# Fitting a nanobody to a helix and its trailing loop

The site on this target, an HI0074 family nucleotidyltransferase substrate-binding subunit, poses a mixed chemical problem. Hydrophobic side chains sit beside charged and polar ones where a helix runs into a loop, and a binder must cover the former without stranding the latter. All structures here are computed, and every verdict on binding is a prediction rather than a measurement.

Target: MKDPKKYTKIELGFSKLSRALISLEDIVFKPVLEDRSNIDATIQRFEFTIELFWKLLRVILESKGVEVQYPKDVLREAFKGHLIDHEQEWLKMLLDRNITSHTYDEQLADKIYNNIRSYIPTLRSTFDKLNFLNHLPYV

Starting nanobody: EVQLVESGGGLVQPGGSLTLSCAASGFSISSYIMAWYRQAPGKKRELVAYILKDGSTDYMKSVKGRFTISRDNAKNSVYLQMNSLRAEDTAVYYCAAYSARLGKNYWGQGTLVTVSS

Backbone model:
């Protein structure tokens, strides 16, 4: 059995990510409100979800003896280790997260909002895979 | 009632092939990750292969290139094609279904595969 503190950290990461992903899924396909608040909320929830994803991947990689610090490196090592698929889509998600963190622009926000809608299947599939691998059904 | 029923196990010589089948009833596998596990005598059960809802697969290192998992959602069934079998593949093979969203985890009763000359 791995270090108990690392298992607790990984379990907390899955719990936080599950709630964030459900929250993102709940809002992402709702009609755009006149005040555009659901676009801003979708982008904010996406940014938070991506943050939780790469940090969880980092902790999982650390538990396997792989030490990486930066988000791009974490995603690349996770792809090499078969924790994620669709490496280019993940790198594009990270780019979109970084763009929205630095600038507000309605046209850019609309573009990223539409991109987020297309990312949902990959986000859900990746979470389900990681959760399955971490909680392997056995005994 | 929910069931996973494995079939296709048996005795085979080294280098031979077998196809395992897993038929699900009482639920639809379309919402589940499906997996094959195996348990050799005196060892812990280990993951052999899994297949995601979108058809993506992965395998344990020792079986990669020899085994192929597949799913047929319309027939509610999962398969494991085992080629180039070795004595170390001798085990009881279990089909499993997993859904994190539903909080469900189902197991079959197992089918014995024996690889022996």
């Amino acid at each position: 059995m791995k270090d108990p503190k690392k298992y607790t950290k990984i379990e907390l990461g899955f719990s936080k990510l599950s709630r964030a992903l459900i929250s993102l899924e709940d809002i992402v396909f709702k009609p755009v409100l006149e005040d555009r608040s659901n676009i801003d909320a979708t982008i904010q929830r996406f940014e938070f979800t991506i943050e939780l994803f790469w940090k969880l991947l980092r902790v999982i990689l650390e538990s396997k003896g792989v030490e990486v610090q930066y988000p791009k490196d974490v995603l690349r090592e996770a792809f090499k280790g078969h924790l994620i698929d669709h490496e280019q889509e993940w790198l594009k998600m990270l780019l979109d997260r970084n763009i929205t963190s630095h600038t507000y622009d309605e046209q850019l926000a609309d573009k990223i909002y539409n991109n987020i809608r297309s990312y949902i299947p990959t986000l859900r599939s990746t979470f389900d895979k990681l959760n399955f691998l971490n909680h392997l059904p056995y005994v | 009632e929910v069931q996973l029923v494995e079939s296709g196990g048996g005795l085979v010589q080294p280098g031979g092939s077998l196809t395992l089948s897993c038929a699900a009833s009482g639920f639809s596998i379309s919402s589940y990750i499906m997996a094959w596990y195996r348990q050799a005598p005196g060892k812990k059960r280990e993951l052999v292969a899994y297949i995601l809802k979108d058809g993506s697969t992965d395998y344990m290192k020792s079986v990669k290139g020899r085994f192929t998992i597949s799913r047929d959602n319309a027939k509610n069934s999962v398969y494991l094609q085992m080629n180039s079998l070795r004595a170390e593949d001798t085990a009881v093979y279990y089909c499993a279904a997993y859904s994190a969203r539903l909080g469900k985890n189902y197991w079959g009763q197992g089918t014995l595969v024996t690889v022996s000359s």

Numbering runs sequentially along each chain, not by an antibody scheme. Initially, binder Ile33, Ala35, Leu47, Tyr50 and Tyr98 surround target Phe132, while binder Tyr37, Asn105 and Trp107 meet target Pro137. Each mutant is made from and compared with the template, the best design so far.

## 1. I33N/Y98A/N105E

I33N/Y98A/N105E ranks worse and is dropped. In the template, Ile33 touches target Asp128 and Phe132, Tyr98 hydrogen-bonds to target Asn131, and Asn105 meets target Pro137. The mutant cannot be placed reliably. Lost hydrophobic surface may contribute, but no single change can be blamed.

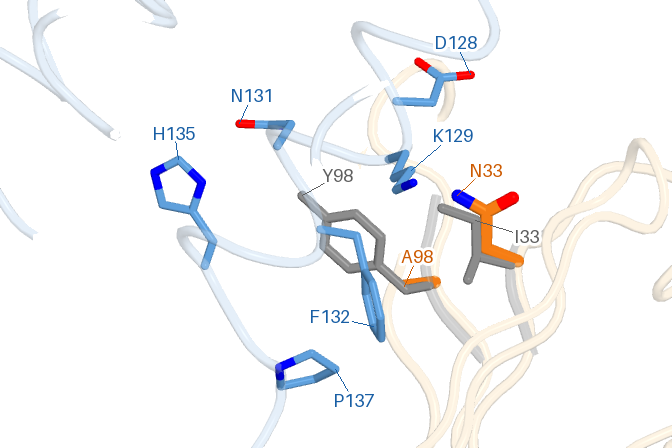
Y98A and I33N overlaid on the earlier pose, with old side chains gray, new ones orange, and target residues, including Asn131 and Phe132, blue. Here and below, any dashes link polar atoms that lie close in one sampled model; only those that persist from model to model count as bonds in the text.

## 2. Y98L

Y98L comes out behind in the prediction. This CDR3 tyrosine lies against target Asn131, Phe132 and Pro137. Leucine's placement is uncertain, but it lacks both ring and hydroxyl, suggesting that hydrophobicity alone is insufficient.

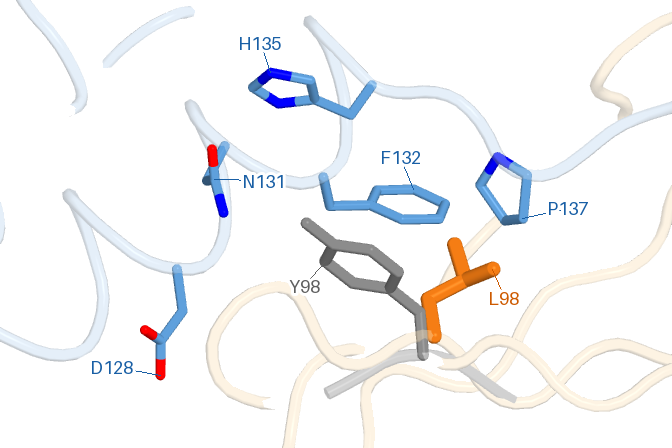
Y98L overlaid on the earlier pose, near target Asn131, Phe132 and Pro137.

## 3. I33S/L52G/N105Y

I33S/L52G/N105Y ranks lower, with no dependable pose. It shortens Ile33 beside target Phe132, removes the CDR2 leucine resting on target Lys129, and adds bulk near target Pro137. Poorer coverage of the helix is a plausible cause.

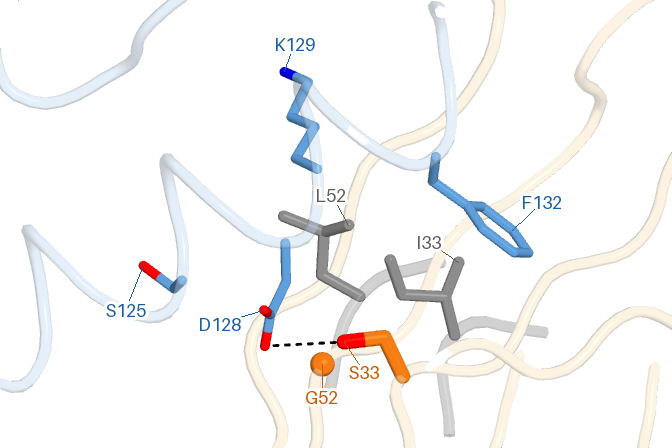
I33S and L52G beside target Asp128, Lys129 and Phe132.

## 4. G103F

G103F ranks better and becomes the template. Gly103 in CDR3 has no lasting contact, whereas phenylalanine reaches target Asn131 and His135. Binder Tyr98 also gains contact with His135. Meanwhile, binder Arg101 loses its salt bridge to target Glu25 but escapes the like charge of target Arg124. The ring probably helps by covering unused surface.

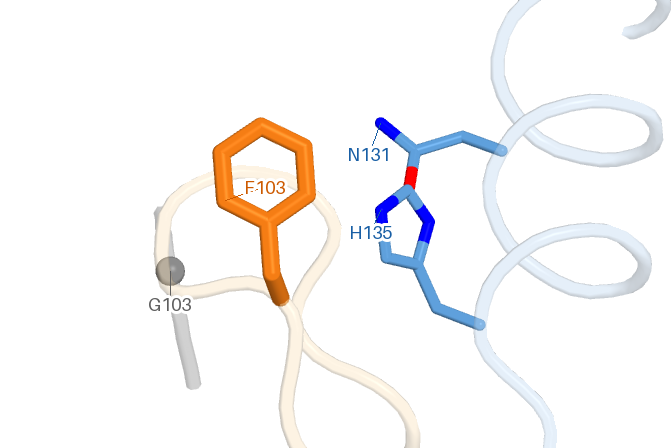
G103F near target Asn131 and His135, with the old binder overlaid on the new pose.

## 5. A100T

With A100T, the design ranks lower. Ala100 in CDR3 only grazes target Asp128 and Asn131. Threonine adds a branch and a hydroxyl, but without a trustworthy pose the cause stays unclear.

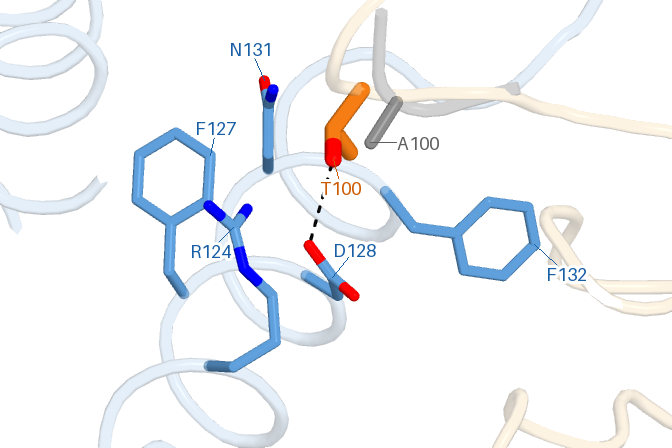
A100T beside target Phe127, Asp128 and Asn131.

## 6. N105Q

N105Q ranks worse. Asn105 in CDR3 brushes target Pro137, and the longer amide brushes both Pro137 and His135. Such faint contacts do not explain the result.

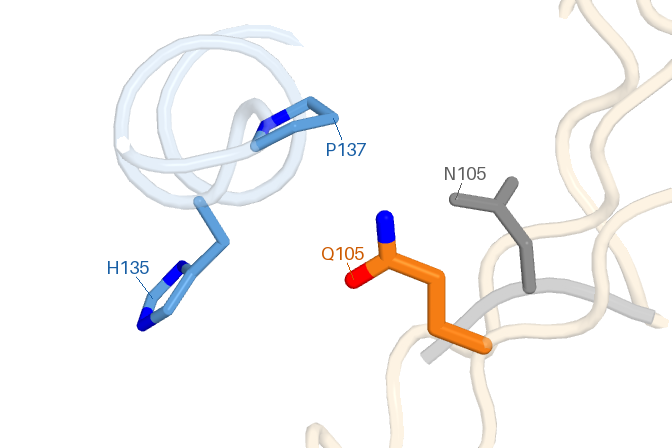
N105Q beside target His135 and Pro137.

## 7. A35V/Y50I/N105M

A35V/Y50I/N105M comes out far behind in the prediction, and its pose is unresolved. Ala35 in CDR1 and Tyr50 in CDR2 both touch target Phe132, with the tyrosine also covering target Leu133. Enlarging one and shrinking the other may distort this pocket, although the methionine could contribute too.

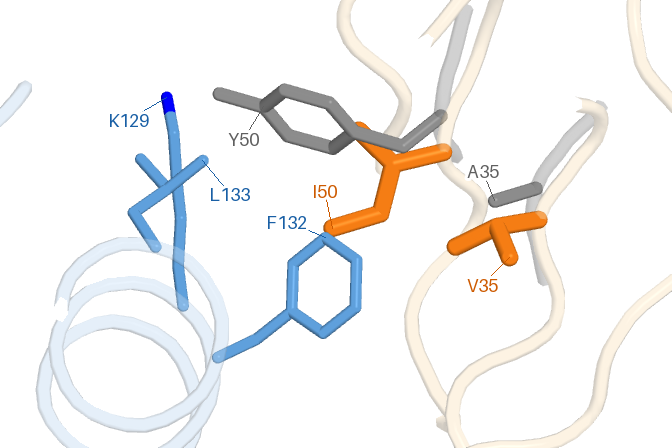
Y50I and A35V around target Phe132 and Leu133.

## 8. I33H/N105I

I33H/N105I ranks far lower and yields no reliable placement. A polar ring replaces the isoleucine against target Asp128 and Phe132, while a hydrocarbon replaces the amide near target Pro137. Histidine may fit poorly, but the effects are not separated.

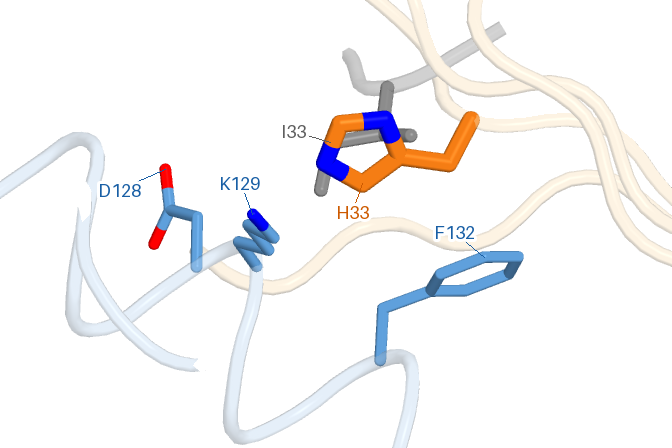
I33H beside target Asp128, Lys129 and Phe132.

## 9. S28T/K53R

S28T/K53R comes out ahead in the prediction, and both changes join G103F in the template. Binder position 28 makes no persistent contact either way. In CDR2, arginine keeps lysine's salt bridge to target Asp128, despite approaching the positive target Arg124. Its broad guanidinium group may suit the carboxylate better, though an indirect effect of Thr28 remains possible.

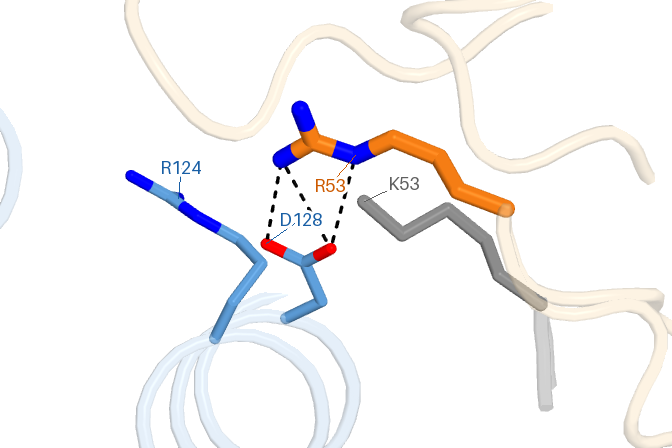
K53R beside target Arg124 and Asp128.

## 10. I33V/N105Q

I33V/N105Q ranks far worse. Valine still touches target Phe132 but no longer reaches Asp128. Binder Gln105 settles against target Pro137, and binder Arg45 against target Val139, so new contacts do not guarantee progress. Isoleucine's extra carbon may matter, but N105Q has already fared poorly alone.

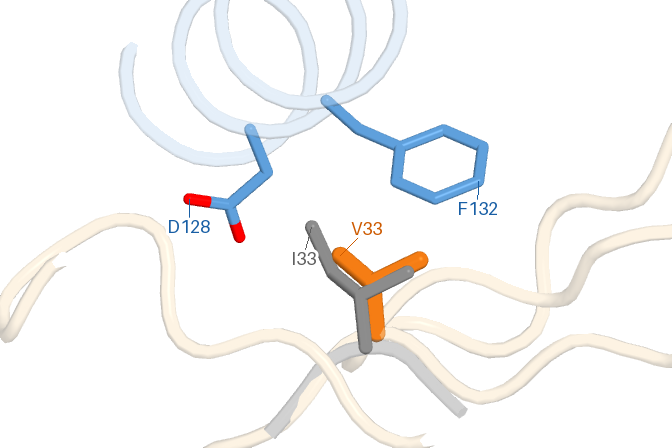
I33V beside target Asp128 and Phe132.

## 11. A35L

On its own, A35L ranks far lower. Alanine's methyl group already meets target Phe132, and the mutant has no convincing pose. Leucine probably takes up room that the target's ring needs.

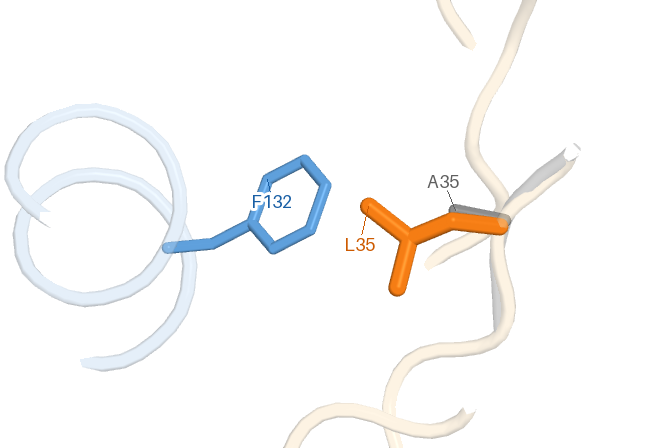
A35L overlaid on the earlier pose, beside target Phe132.

## 12. A100S/N105E

The prediction puts A100S/N105E far behind. Ala100's backbone hydrogen bond to target Asn131 gives way to a bond from serine to target Asp128, and Glu105 rests on target Pro137. Binder Arg101 returns to target Glu25 and Arg124. Binder Tyr98 and Phe103 lose their packing against target His135, and Phe103 also leaves Asn131, which may outweigh the gains.

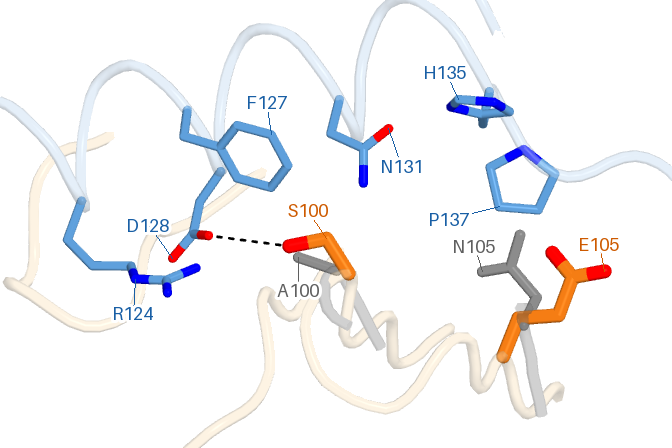
A100S and N105E near target Asp128, Asn131, His135 and Pro137.

## 13. R53K/Y98S

R53K/Y98S ranks far worse, with no credible pose. The template's Tyr98 hydrogen-bonds to target Asn131 and His135 and lies against Phe132, a span serine cannot match. Since Lys53 pairs with target Asp128 in earlier templates, losing tyrosine is probably the larger cost.

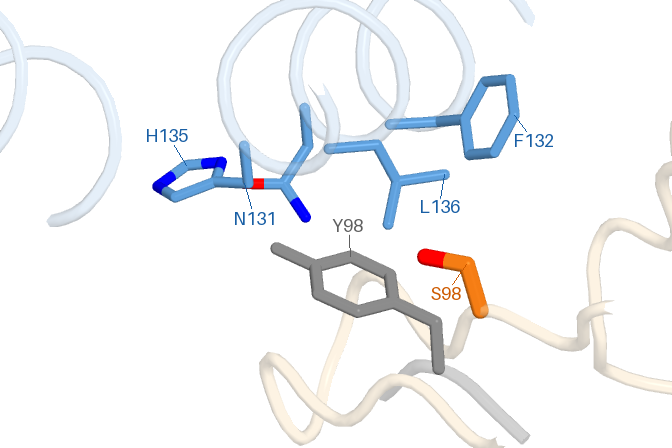
Y98S beside target Asn131, Phe132 and His135.

## 14. R53Y/R101V

R53Y/R101V ranks lower. Tyr53 touches target Ser125 and Asp128, replacing the salt bridge with a hydrogen bond. Val101 loses arginine's glancing contact with target Ile22, and binder Phe103 slips off target His135. The missing charge pair is a reasonable suspect, though it is not tested alone.

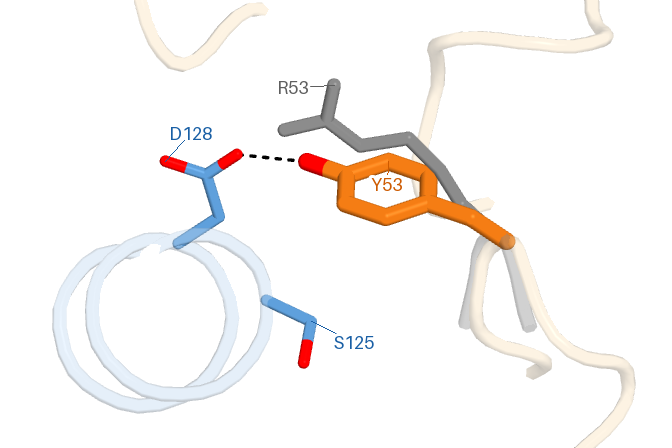
R53Y near target Ser125 and Asp128, with the old binder overlaid on the new pose.

## 15. I33Y/A35L

I33Y/A35L falls far behind in the prediction and cannot be positioned with confidence. Both changes enlarge CDR1 side chains already touching target Phe132. Crowding is likely, consistent with A35L alone.

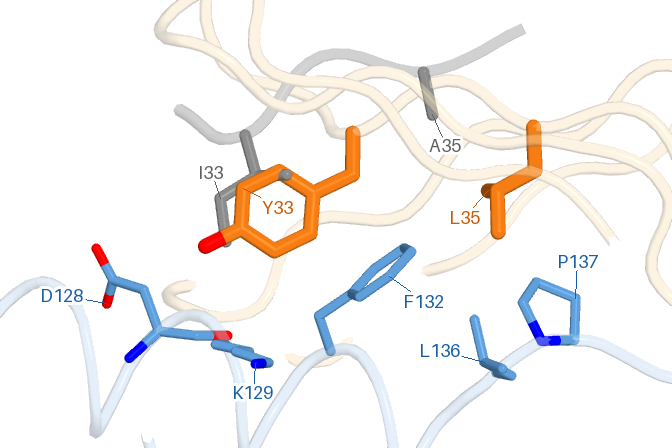
I33Y and A35L near target Asp128, Phe132 and Leu136.

## 16. A100T

A100T, now on the template carrying Thr28 and Arg53, ranks far worse. Threonine contacts target Asn131 but loses alanine's backbone hydrogen bond to it. Binder Arg45 and Asn105 gain contacts with target Val139 and Pro137, respectively, hinting at a shifted pose that serves this template poorly.

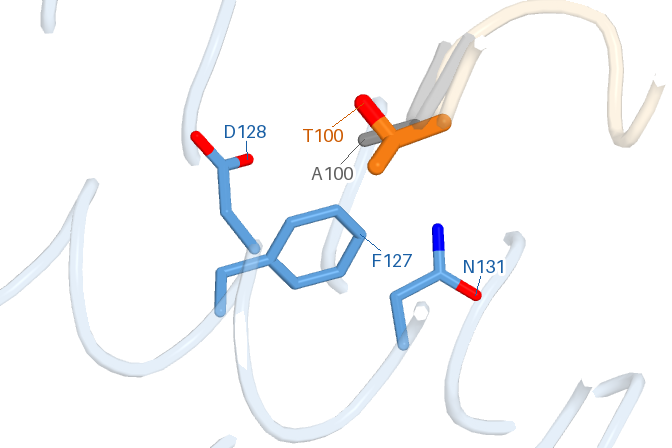
A100T with target Phe127, Asp128 and Asn131.

## 17. A35I

A35I ranks far lower, leaving the pose uncertain. Like leucine, isoleucine adds bulk where a methyl group suffices to reach target Phe132, supporting the inference that space is tight.

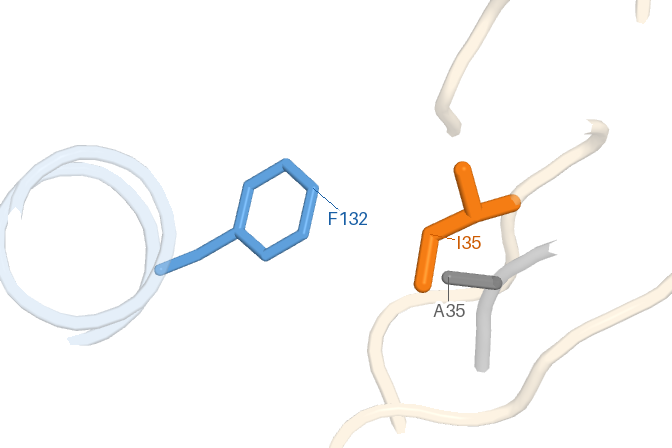
A35I beside target Phe132.

## 18. I29V/A100T/N105Q

I29V/A100T/N105Q ranks higher, and all three changes are kept. Thr100 gives up the backbone bond to target Asn131, but nestles against Phe127, Asp128 and Asn131 and hydrogen-bonds to Asp128. Gln105 turns a faint touch on target His135 into packing and a hydrogen bond, while binder Phe103 trades His135 for target Phe127.

A100T and N105Q each rank worse alone, so their value appears to depend on context. Binder position 29 has no stable target contact before or after, though valine might influence the loops indirectly. No one change can take the credit.

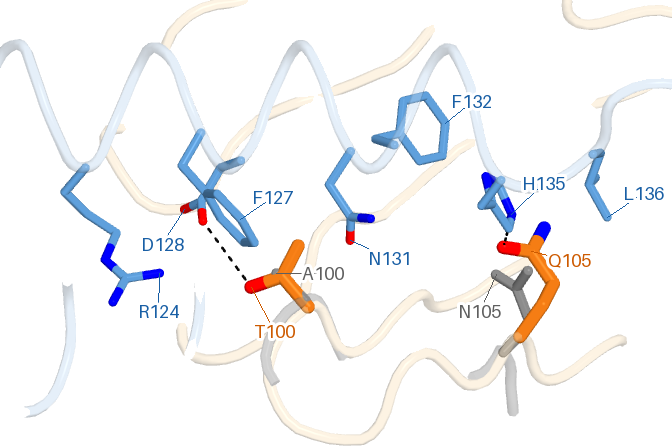
A100T and N105Q near target Phe127, Asp128, Asn131 and His135.

## What the target wants

The best design carries S28T/I29V/K53R/A100T/G103F/N105Q. It ranks far better than the start, and its interface is predicted with confidence.

Final nanobody: EVQLVESGGGLVQPGGSLTLSCAASGFTVSSYIMAWYRQAPGKKRELVAYILRDGSTDYMKSVKGRFTISRDNAKNSVYLQMNSLRAEDTAVYYCAAYSTRLFKQYWGQGTLVTVSS

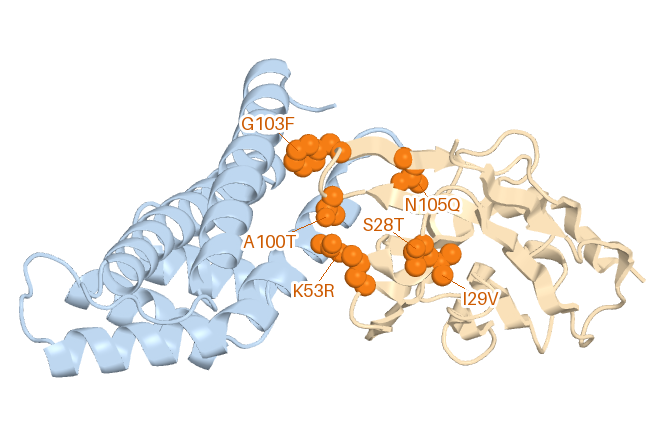
The final complex, with the target pale blue, the binder pale orange, and side chains that differ from the start as orange spheres.

The predictions favor preserving the pocket around target Phe132: binder Ile33, Leu47 and Tyr50, a small Ala35, and Tyr98, which also hydrogen-bonds to target Asn131. Framework Tyr37 and Trp107 extend this coverage to target Leu136.

Beyond the pocket, they favor an aromatic ring at binder position 103, the only gain isolated by a single change. In the final model it touches target Phe14, Ser15, Ser18, Phe127 and Asn131. A positive side chain at binder position 53 appears to suit target Asp128. Binder Thr100 and Gln105 supply hydrogen bonds to target Asp128 and His135, but are favored only when introduced together with Val29.

In the binder, the predictions argue against enlarging Ala35, replacing Tyr98 with a smaller side chain, or adopting Thr100 or Gln105 separately. Every mutant that replaces Ile33 also ranks lower, although always in company with other changes.